Biochemist: Which surface of the target, UPF0102 protein FP2501 from Flavobacterium psychrophilum, does this nanobody cover?

The target sequence is: MAEHNDLGKFGEDLSVEFLQKKGYSILETNWTFQKAEIDIIAQKENILVIVEVKTRSSIDFGSPQDFVKPAKIQLLVKAVNEYVISNDLDLEIRFDIIAVYKERKEFKIEHFEDAFYHF

The starting nanobody is: EVQLLESGGGLVQPGGSLRLSCAASGFTFSDHAMSWVRQAPGKGPEWVSGILSITGSTYYADSVKGRFTISRDNSKNTLYLQMNSLRAEDTAVYYCARLAPIGNSRLVDYRGQGTLVTVSS

A model of the two together, with the target as the first chain:
């Protein structure tokens, strides 16, 4: 889960700006259902894109997609199912990660499309 | 050629104020989110503040919130950092940083040479 401090919020809002510039429509930010929170819900063509933003201030860092734990995935799937049903959507669903992190004195941002599955 | 030129650093006593400027050229300034990053002697870089290009929203590290103000003037291609209530721990080289679009592996794709801020009695 991203921190609620300004660095985390900066990373999330920068990610929204990046997606808009890549032609995504932003449908929701910080959308919640029960205890689940989705950072960004976006759409590009016929794909509903669920984006988890991970922001880190230190380097000791593995693959960014390894930071979405199975318990978090289950929460996201539950929230996405509610969103899709409530809005009567007929779209393919894709889960992405945008990672904002510091590595070797550089700040990096990477977009990992189709980063995990919701079995 | 992308250039970022910081100015406004100097020696100041604790509790004092400084205003940093960053003159940008060689790119469409208004299209880029911008940030201030600082590096204290013997330490790694620390993100200080950021400002978005579309909304103009501003963001601050906890260590500077309430004391520092980031702003931009797109008509002058200039980024600013107003630093108030300065403390010894604010001593660092301050860098103006341009943020790249996602898809580049580097978030900061250009950084200036920096301007030194020294806060000392």
């Amino acid at each position: 889960m991203a921190e609620h401090n300004d660095l985390g919020k900066f990373g999330e809002d920068l990610s929204v700006e990046f997606l808009q510039k890549k032609g995504y429509s932003i449908l929701e930010t910080n959308w919640t259902f029960q205890k689940a929170e989705i950072d960004i819900i976006a759409q590009k063509e016929n794909i509903l894109v669920i984006v988890e933003v991970k922001t880190r201030s230190s380097i000791d860092f593995g693959s960014p997609q390894d930071f979405v734990k199975p318990a978090k995935i289950q929460l996201l799937v539950k929230a996405v199912n509610e969103y899709v049903i409530s809005n009567d959507l007929d779209l393919e669903i894709r889960f992405d990660i945008i990672a904002v992190y510091k590595e070797r004195k550089e700040f990096k941002i990477e977009h990992f499309e189709d980063a995990f599955y919701h079995f | 050629e992308v250039q970022l030129l910081e100015s406004g650093g100097g020696l100041v006593q604790p509790g004092g104020s400084l205003r940093l400027s960053c003159a940008a050229s060689g790119f469409t300034f208004s299209d880029h989110a911008m940030s201030w990053v600082r590096q204290a002697p013997g330490k790694g870089p620390e993100w200080v503040s950021g400002i978005l290009s579309i909304t103009g929203s501003t963001y601050y590290a906890d260590s500077v919130k309430g004391r520092f103000t980031i702003s931009r003037d797109n008509s002058k291609n200039t980024l600013y950092l107003q630093m108030n209530s300065l403390r010894a721990e604010d001593t660092a080289v301050y860098y103006c940083a341009r943020l790249a679009p996602i898809g580049n592996s580097r978030l900061v794709d250009y950084r200036g040479q920096g301007t030194l801020v020294t806060v000392s009695s």

Structural biologist: It covers a target helix running from Asp6 to Lys22, where Phe10 and Leu14 lie among charged residues, plus a loop and strand around Phe107 and Ile109. Numbering is sequential along each chain and follows no antibody scheme. Every structure and binding effect here is computed rather than measured.

Biochemist: What does Tyr59His do in the nanobody's CDR2?

Structural biologist: Tyr59 rests against the target's Asp6, Lys9, Phe10 and Asp13, and hydrogen-bonds to Asp13. The variant is predicted to bind far worse than the starting design. No reliable binding arrangement emerges, perhaps because histidine is too short to reproduce tyrosine's packing and hydrogen bond together.

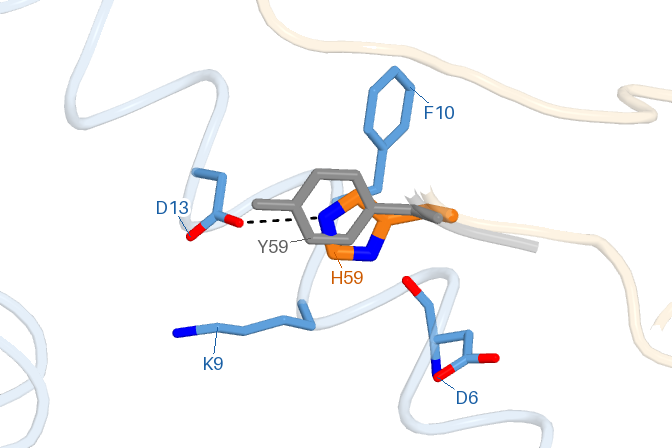
Tyr59His is shown with the old side chain in gray, the new in orange, and target residues Asp6, Lys9, Phe10 and Asp13 in blue. The close-ups each come from a single predicted structure, whose polar contacts are dashed; the text counts only contacts that most of the models share.

Biochemist: And Pro101Ile, in CDR3?

Structural biologist: Pro101 only grazes the target's Phe18. The mutation is predicted to boost binding, so this variant becomes the running best. Ile101 lies against target Lys21, while framework Pro45 stops packing against target Lys102. The larger side chain plausibly reaches the hydrocarbon stretch of Lys21, which offers nonpolar surface despite its charged tip.

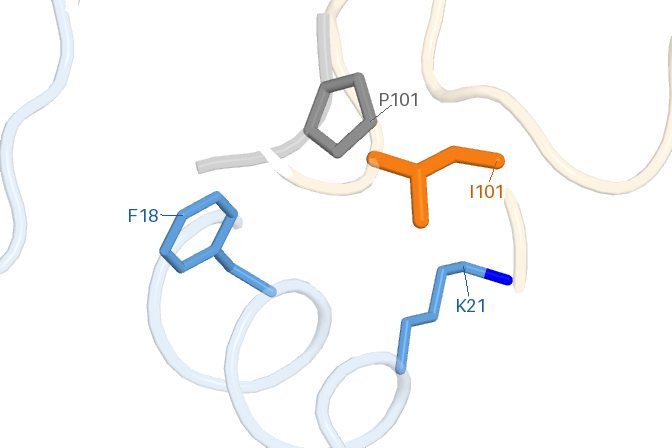
Pro101Ile appears beside target Phe18 and Lys21.

Biochemist: With Ile101 carried forward, what about Ser105Ala?

Structural biologist: This CDR3 serine shares a main-chain hydrogen bond with target Ile109. Predicted binding is about the same, and serine stays. Alanine just brushes target Lys108 and Ile109, but the nanobody's Asn104 gains hydrogen bonds to the backbone of target Ile109 and His111, which may compensate.

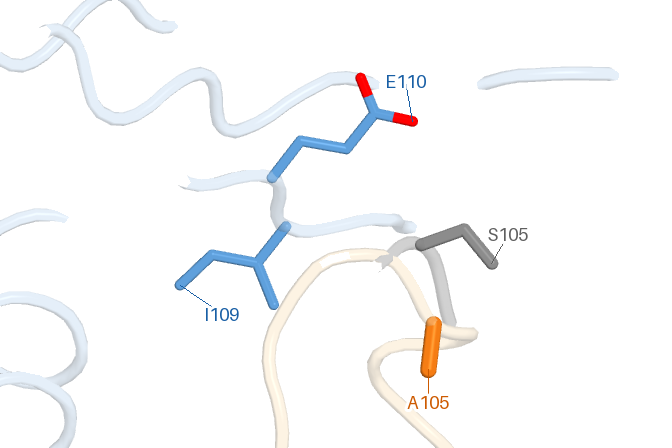
Ser105Ala is drawn with target Ile109 and Glu110.

Biochemist: How does Val108Thr fare, further along CDR3?

Structural biologist: Val108 sits against target Phe107. The predicted effect is negative. Threonine keeps no consistent contact, and the nanobody shifts. Its Ile101 trades target Lys21 for Phe18 and its Pro45 meets target Arg104, while Ser105 loses its bond to target Ile109 and Arg106 its salt bridge to target Glu106. Replacing a methyl with a hydroxyl may loosen a nonpolar contact that steadies this loop arrangement.

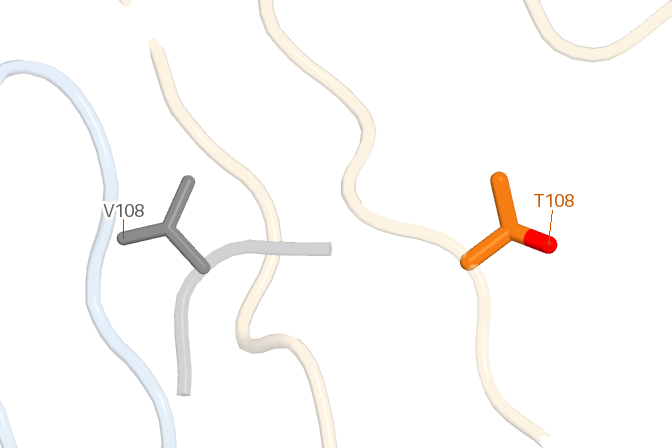
Val108Thr is shown with the old binder laid onto the new pose.

Biochemist: What happens with Ile102Leu, also in CDR3?

Structural biologist: Ile102 leans on target Lys22. The predicted effect is neutral, and the running best stays. Leucine meets the same lysine, suggesting that the branching of the side chain matters little here.

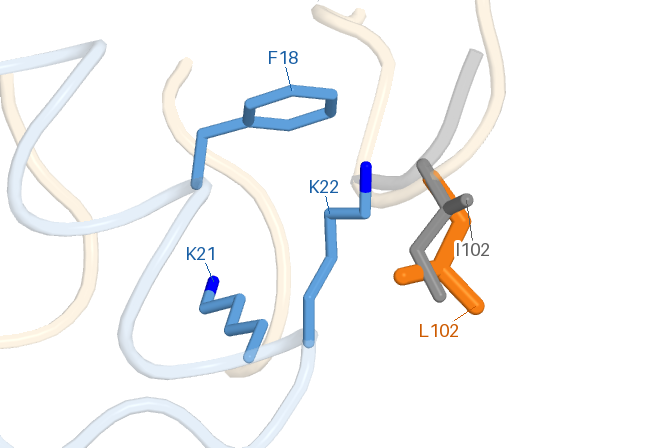
Ile102Leu appears with target Phe18, Lys21 and Lys22.

Biochemist: And the opposite exchange in CDR2, Leu52Ile?

Structural biologist: Leu52 nestles among the target's Phe10, Asp13, Leu14 and Glu17. This variant is predicted to bind far worse and cannot be placed with confidence. Isoleucine is similarly hydrophobic but branches nearer the backbone, so this spot probably selects for shape.

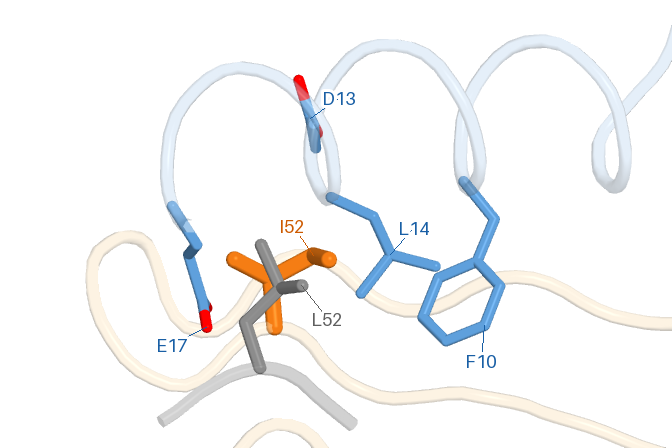
Leu52Ile is shown among target Phe10, Asp13, Leu14 and Glu17.

Biochemist: What about its neighbor, Ser53Lys?

Structural biologist: Ser53 makes backbone and side-chain hydrogen bonds with target Glu17. The predicted effect is strongly negative, with no dependable model of the complex. Lysine could in principle pair with glutamate, but it likely cannot fit where the small hydroxyl does, and target Lys21 nearby may repel it.

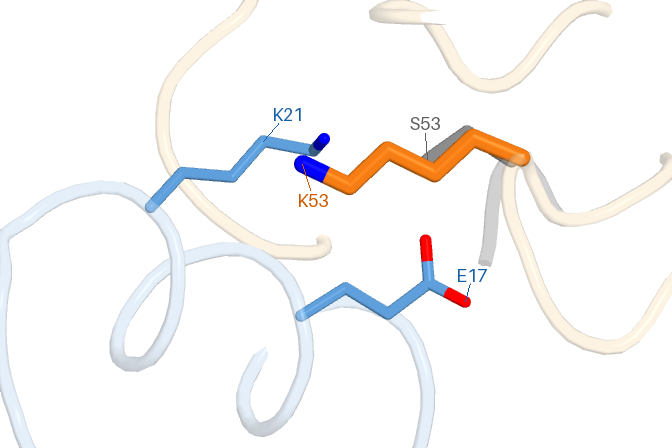
Ser53Lys is overlaid on the earlier pose, with target Glu17 and Lys21.

Biochemist: How does Leu99Tyr do, at the start of CDR3?

Structural biologist: Leu99 contacts the target's Phe10 and Leu14. The mutation is predicted to diminish binding sharply, and the nanobody's position becomes uncertain. A rigid ring with a polar tip may be a poor match for the nonpolar space that leucine fills.

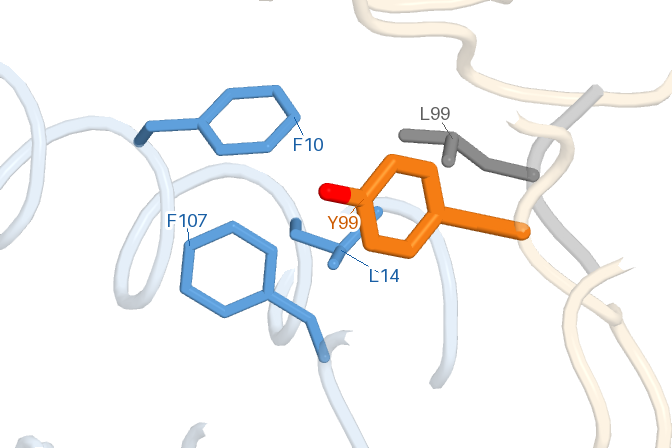
Leu99Tyr appears with target Phe10, Leu14 and Phe107.

Biochemist: And Ala100Lys, next to it?

Structural biologist: Ala100 has no persistent contact with the target. The variant is predicted to bind much worse, with no trustworthy placement. The contacts do not explain this, though a long, charged side chain might disturb the shape of CDR3.

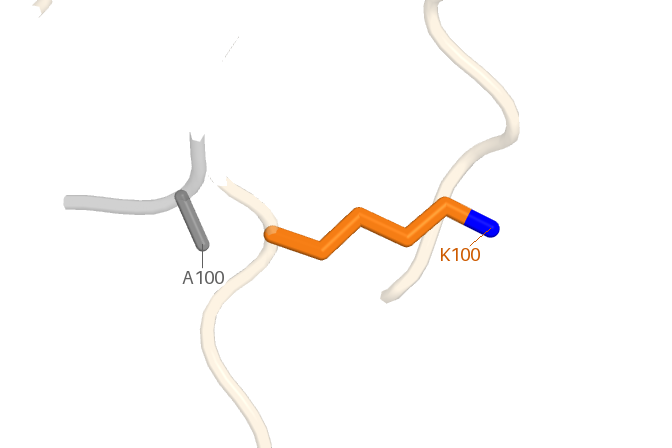
Ala100Lys is shown laid onto the earlier pose.

Biochemist: What does Thr55Ile do in CDR2?

Structural biologist: Thr55 makes a backbone hydrogen bond to target Glu17. The mutation is predicted to diminish binding. Isoleucine only skims Glu17, so the new side chain may nudge the backbone away from good hydrogen-bonding geometry.

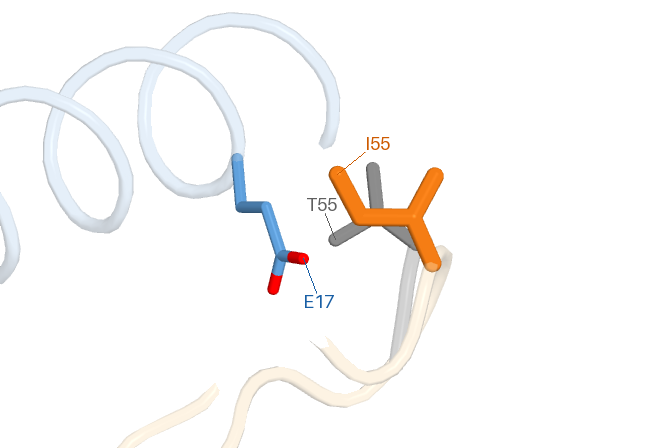
Thr55Ile is drawn beside target Glu17.

Biochemist: What about an aromatic ring, with Leu52Phe?

Structural biologist: Leu52 still touches target Phe10, Asp13, Leu14 and Glu17. The predicted effect is large and negative, and no convincing complex forms. The ring is probably too bulky. Together with Leu52Ile, this suggests that hydrophobicity alone is insufficient here.

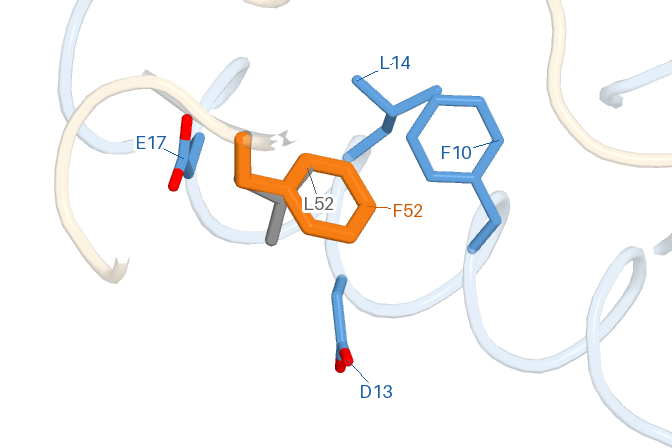
Leu52Phe is overlaid on the earlier pose, with target Phe10, Asp13, Leu14 and Glu17.

Biochemist: And Leu99Asp?

Structural biologist: That replaces the leucine lying against target Phe10 and Leu14. The variant is predicted to bind far worse, and its orientation is unresolved. Aspartate likely gives up nonpolar packing while bringing a charge that is costly to bury.

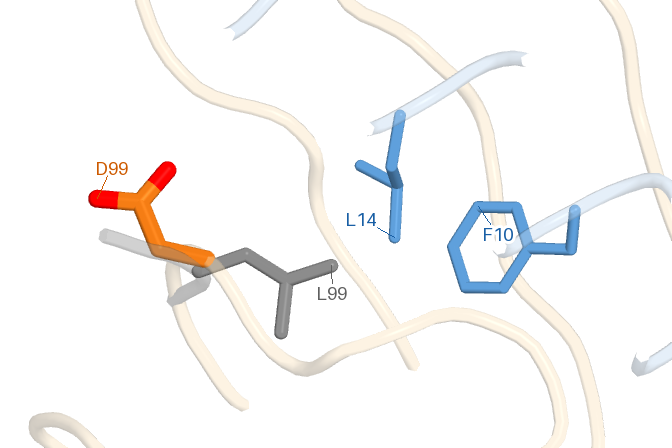
Leu99Asp is overlaid on the earlier pose, with target Phe10 and Leu14.

Biochemist: How does Ile54Trp fare in CDR2?

Structural biologist: Ile54 lies along target Glu17 and Lys21, with a backbone hydrogen bond to Glu17. The mutation is predicted to diminish binding greatly, leaving no credible placement. The large indole may crowd the helix and disrupt the bonds around Glu17.

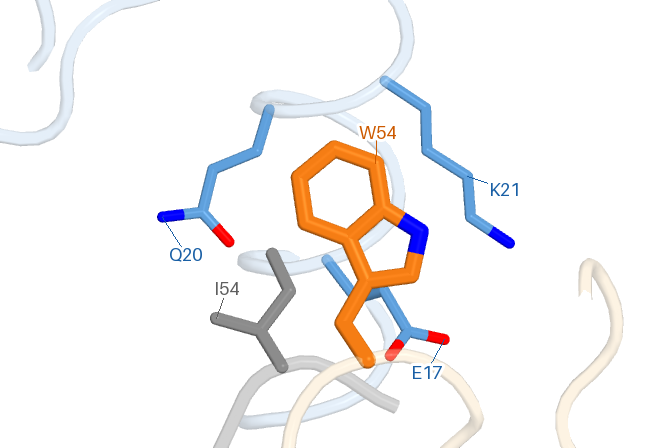
Ile54Trp appears with target Glu17, Gln20 and Lys21.

Biochemist: What about Leu99Ile?

Structural biologist: Leucine's partners are again target Phe10 and Leu14. The variant is predicted to bind worse, though less severely than with tyrosine or aspartate. Its position is also uncertain. Keeping size and hydrophobicity seems to soften the loss, but leucine's shape apparently matters too.

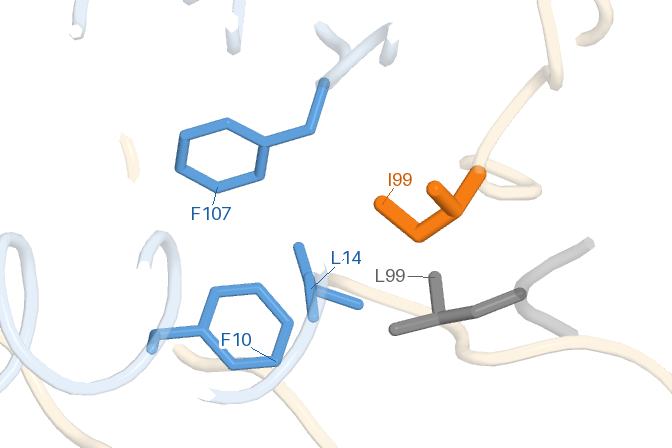
Leu99Ile is shown with target Phe10, Leu14 and Phe107.

Biochemist: What does Ile102Gln do?

Structural biologist: Ile102 rests on target Lys22. The predicted effect is positive, and Gln102 joins Ile101 in the running best. Glutamine lightly touches target Phe18, and the nanobody's Asn104 gains a hydrogen bond to the backbone of target His111. A polar residue may suit this position better than isoleucine or leucine, with the benefit arising indirectly through the loop.

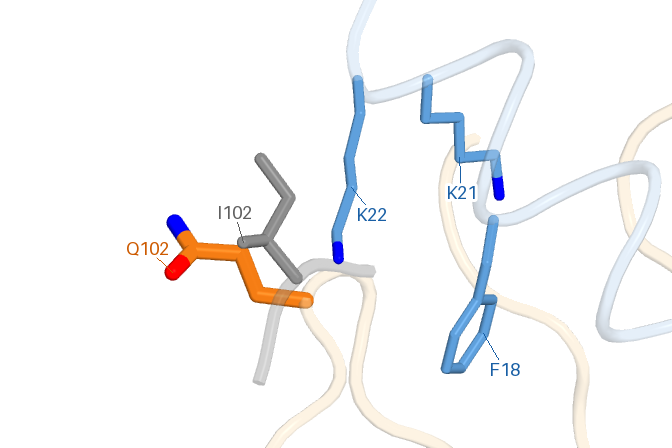
Ile102Gln appears with target Phe18, Lys21 and Lys22.

Biochemist: On that background, what about Tyr59Trp?

Structural biologist: Tyr59 spans target Asp6, Lys9, Phe10 and Asp13, hydrogen-bonding to Asp13. The variant is predicted to bind far worse, with no well-defined complex. Tryptophan, like histidine, lacks the hydroxyl, and its wider ring probably fits this spot poorly.

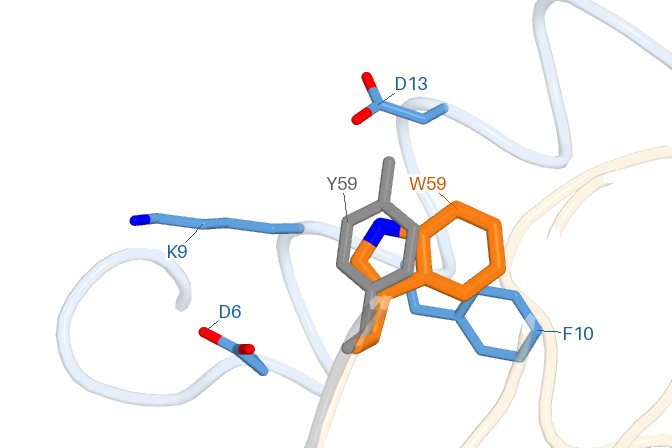
Tyr59Trp is overlaid on the earlier pose, with target Asp6, Lys9, Phe10 and Asp13.

Biochemist: And Arg106Met, in CDR3?

Structural biologist: Arg106 lies against target Glu106 and forms a salt bridge with it. The mutation is predicted to boost binding greatly, making this the running best. Met106 packs against target Phe18 and Ile109 and shares a main-chain hydrogen bond with Ile109. The nanobody's Ile101 adds contacts with target Phe18 and Lys22, and its Gly103 gains a backbone hydrogen bond to Lys22.

The nanobody's Pro45, Thr55 and Asn104 lose their hydrogen bonds to target Lys102, Glu17 and His111, respectively. Flexible, nonpolar methionine probably fills a hydrophobic patch between helix and strand, outweighing those bonds and the salt bridge.

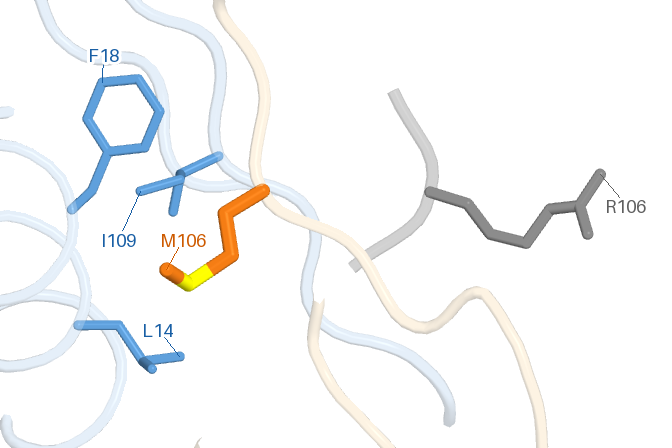
Arg106Met appears with target Leu14, Phe18 and Ile109, the old binder laid onto the new pose.

Biochemist: With Met106 in place, what does Tyr59Trp do?

Structural biologist: Tyr59 retains its contacts with target Asp6, Lys9, Phe10 and Asp13, including the hydrogen bond. The predicted effect is negative. The nanobody shifts, putting tryptophan against target Leu7, Phe10, Lys102 and Phe107. Its Thr55 and Ser57 pick up target Asp13, but its Trp47 loses target Asp6 and Leu7, and its Asp31 loses a bond to target Lys21. The altered CDR3 may help it stay docked despite an awkward ring.

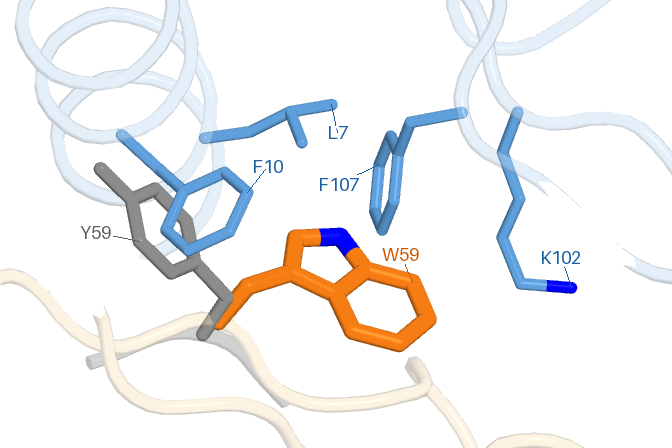
Tyr59Trp appears with target Leu7, Phe10, Lys102 and Phe107, the old binder laid onto the new pose.

Biochemist: And Val108Thr on the Met106 background?

Structural biologist: Val108 now sits against target Glu106. Predicted binding is essentially unchanged, so valine stays. Threonine makes only glancing contact with target Glu106 and Phe107. With Met106 apparently anchoring the loop, this position may matter less than before.

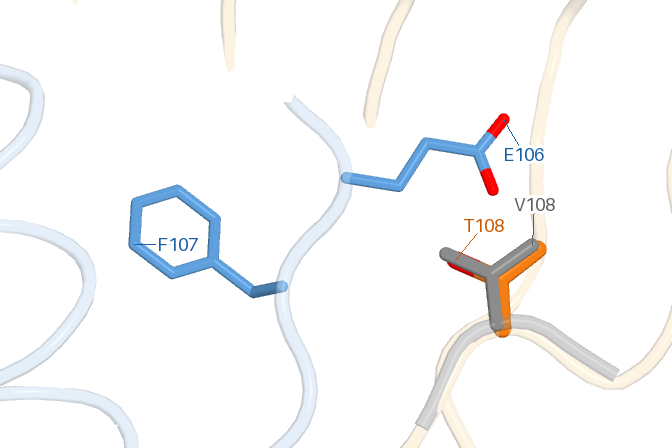
Val108Thr is drawn with target Glu106 and Phe107.

Biochemist: Which design comes out best overall?

Structural biologist: The one carrying Pro101Ile, Ile102Gln and Arg106Met. It is predicted to bind far better than the start, with a confidently modelled interface.

Its sequence is: EVQLLESGGGLVQPGGSLRLSCAASGFTFSDHAMSWVRQAPGKGPEWVSGILSITGSTYYADSVKGRFTISRDNSKNTLYLQMNSLRAEDTAVYYCARLAIQGNSMLVDYRGQGTLVTVSS

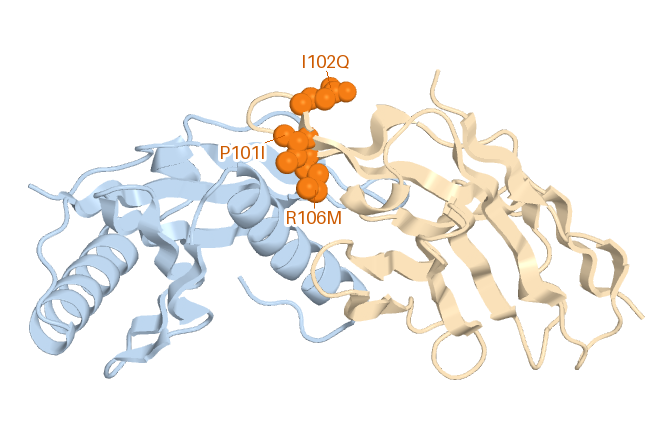
The whole final complex shows the target in pale blue and the nanobody in pale orange, with side chains that differ from the start as orange spheres.

Biochemist: So what does this target want from a binder?

Structural biologist: Along the helix, the predictions favor a close fit: leucines at nanobody positions 52 and 99 against target Phe10 and Leu14, Tyr59 bonding to target Asp13, and small Ser53 with aliphatic Ile54 at target Glu17 and Lys21. Framework Trp47 and Lys65 also make contact around target Asp6, though no variant tests them.

In CDR3, they favor nonpolar Ile101 and Met106 around target Phe18, polar glutamine at 102, and main-chain pairing with target Ile109 and His111. They disfavor other rings at 59, altered branching or added bulk at 52 and 99, aspartate at 99, lysine at 53 or 100, tryptophan at 54 and isoleucine at 55. Threonine at 108 is tolerated only in the later background, so valine is the safer predicted choice.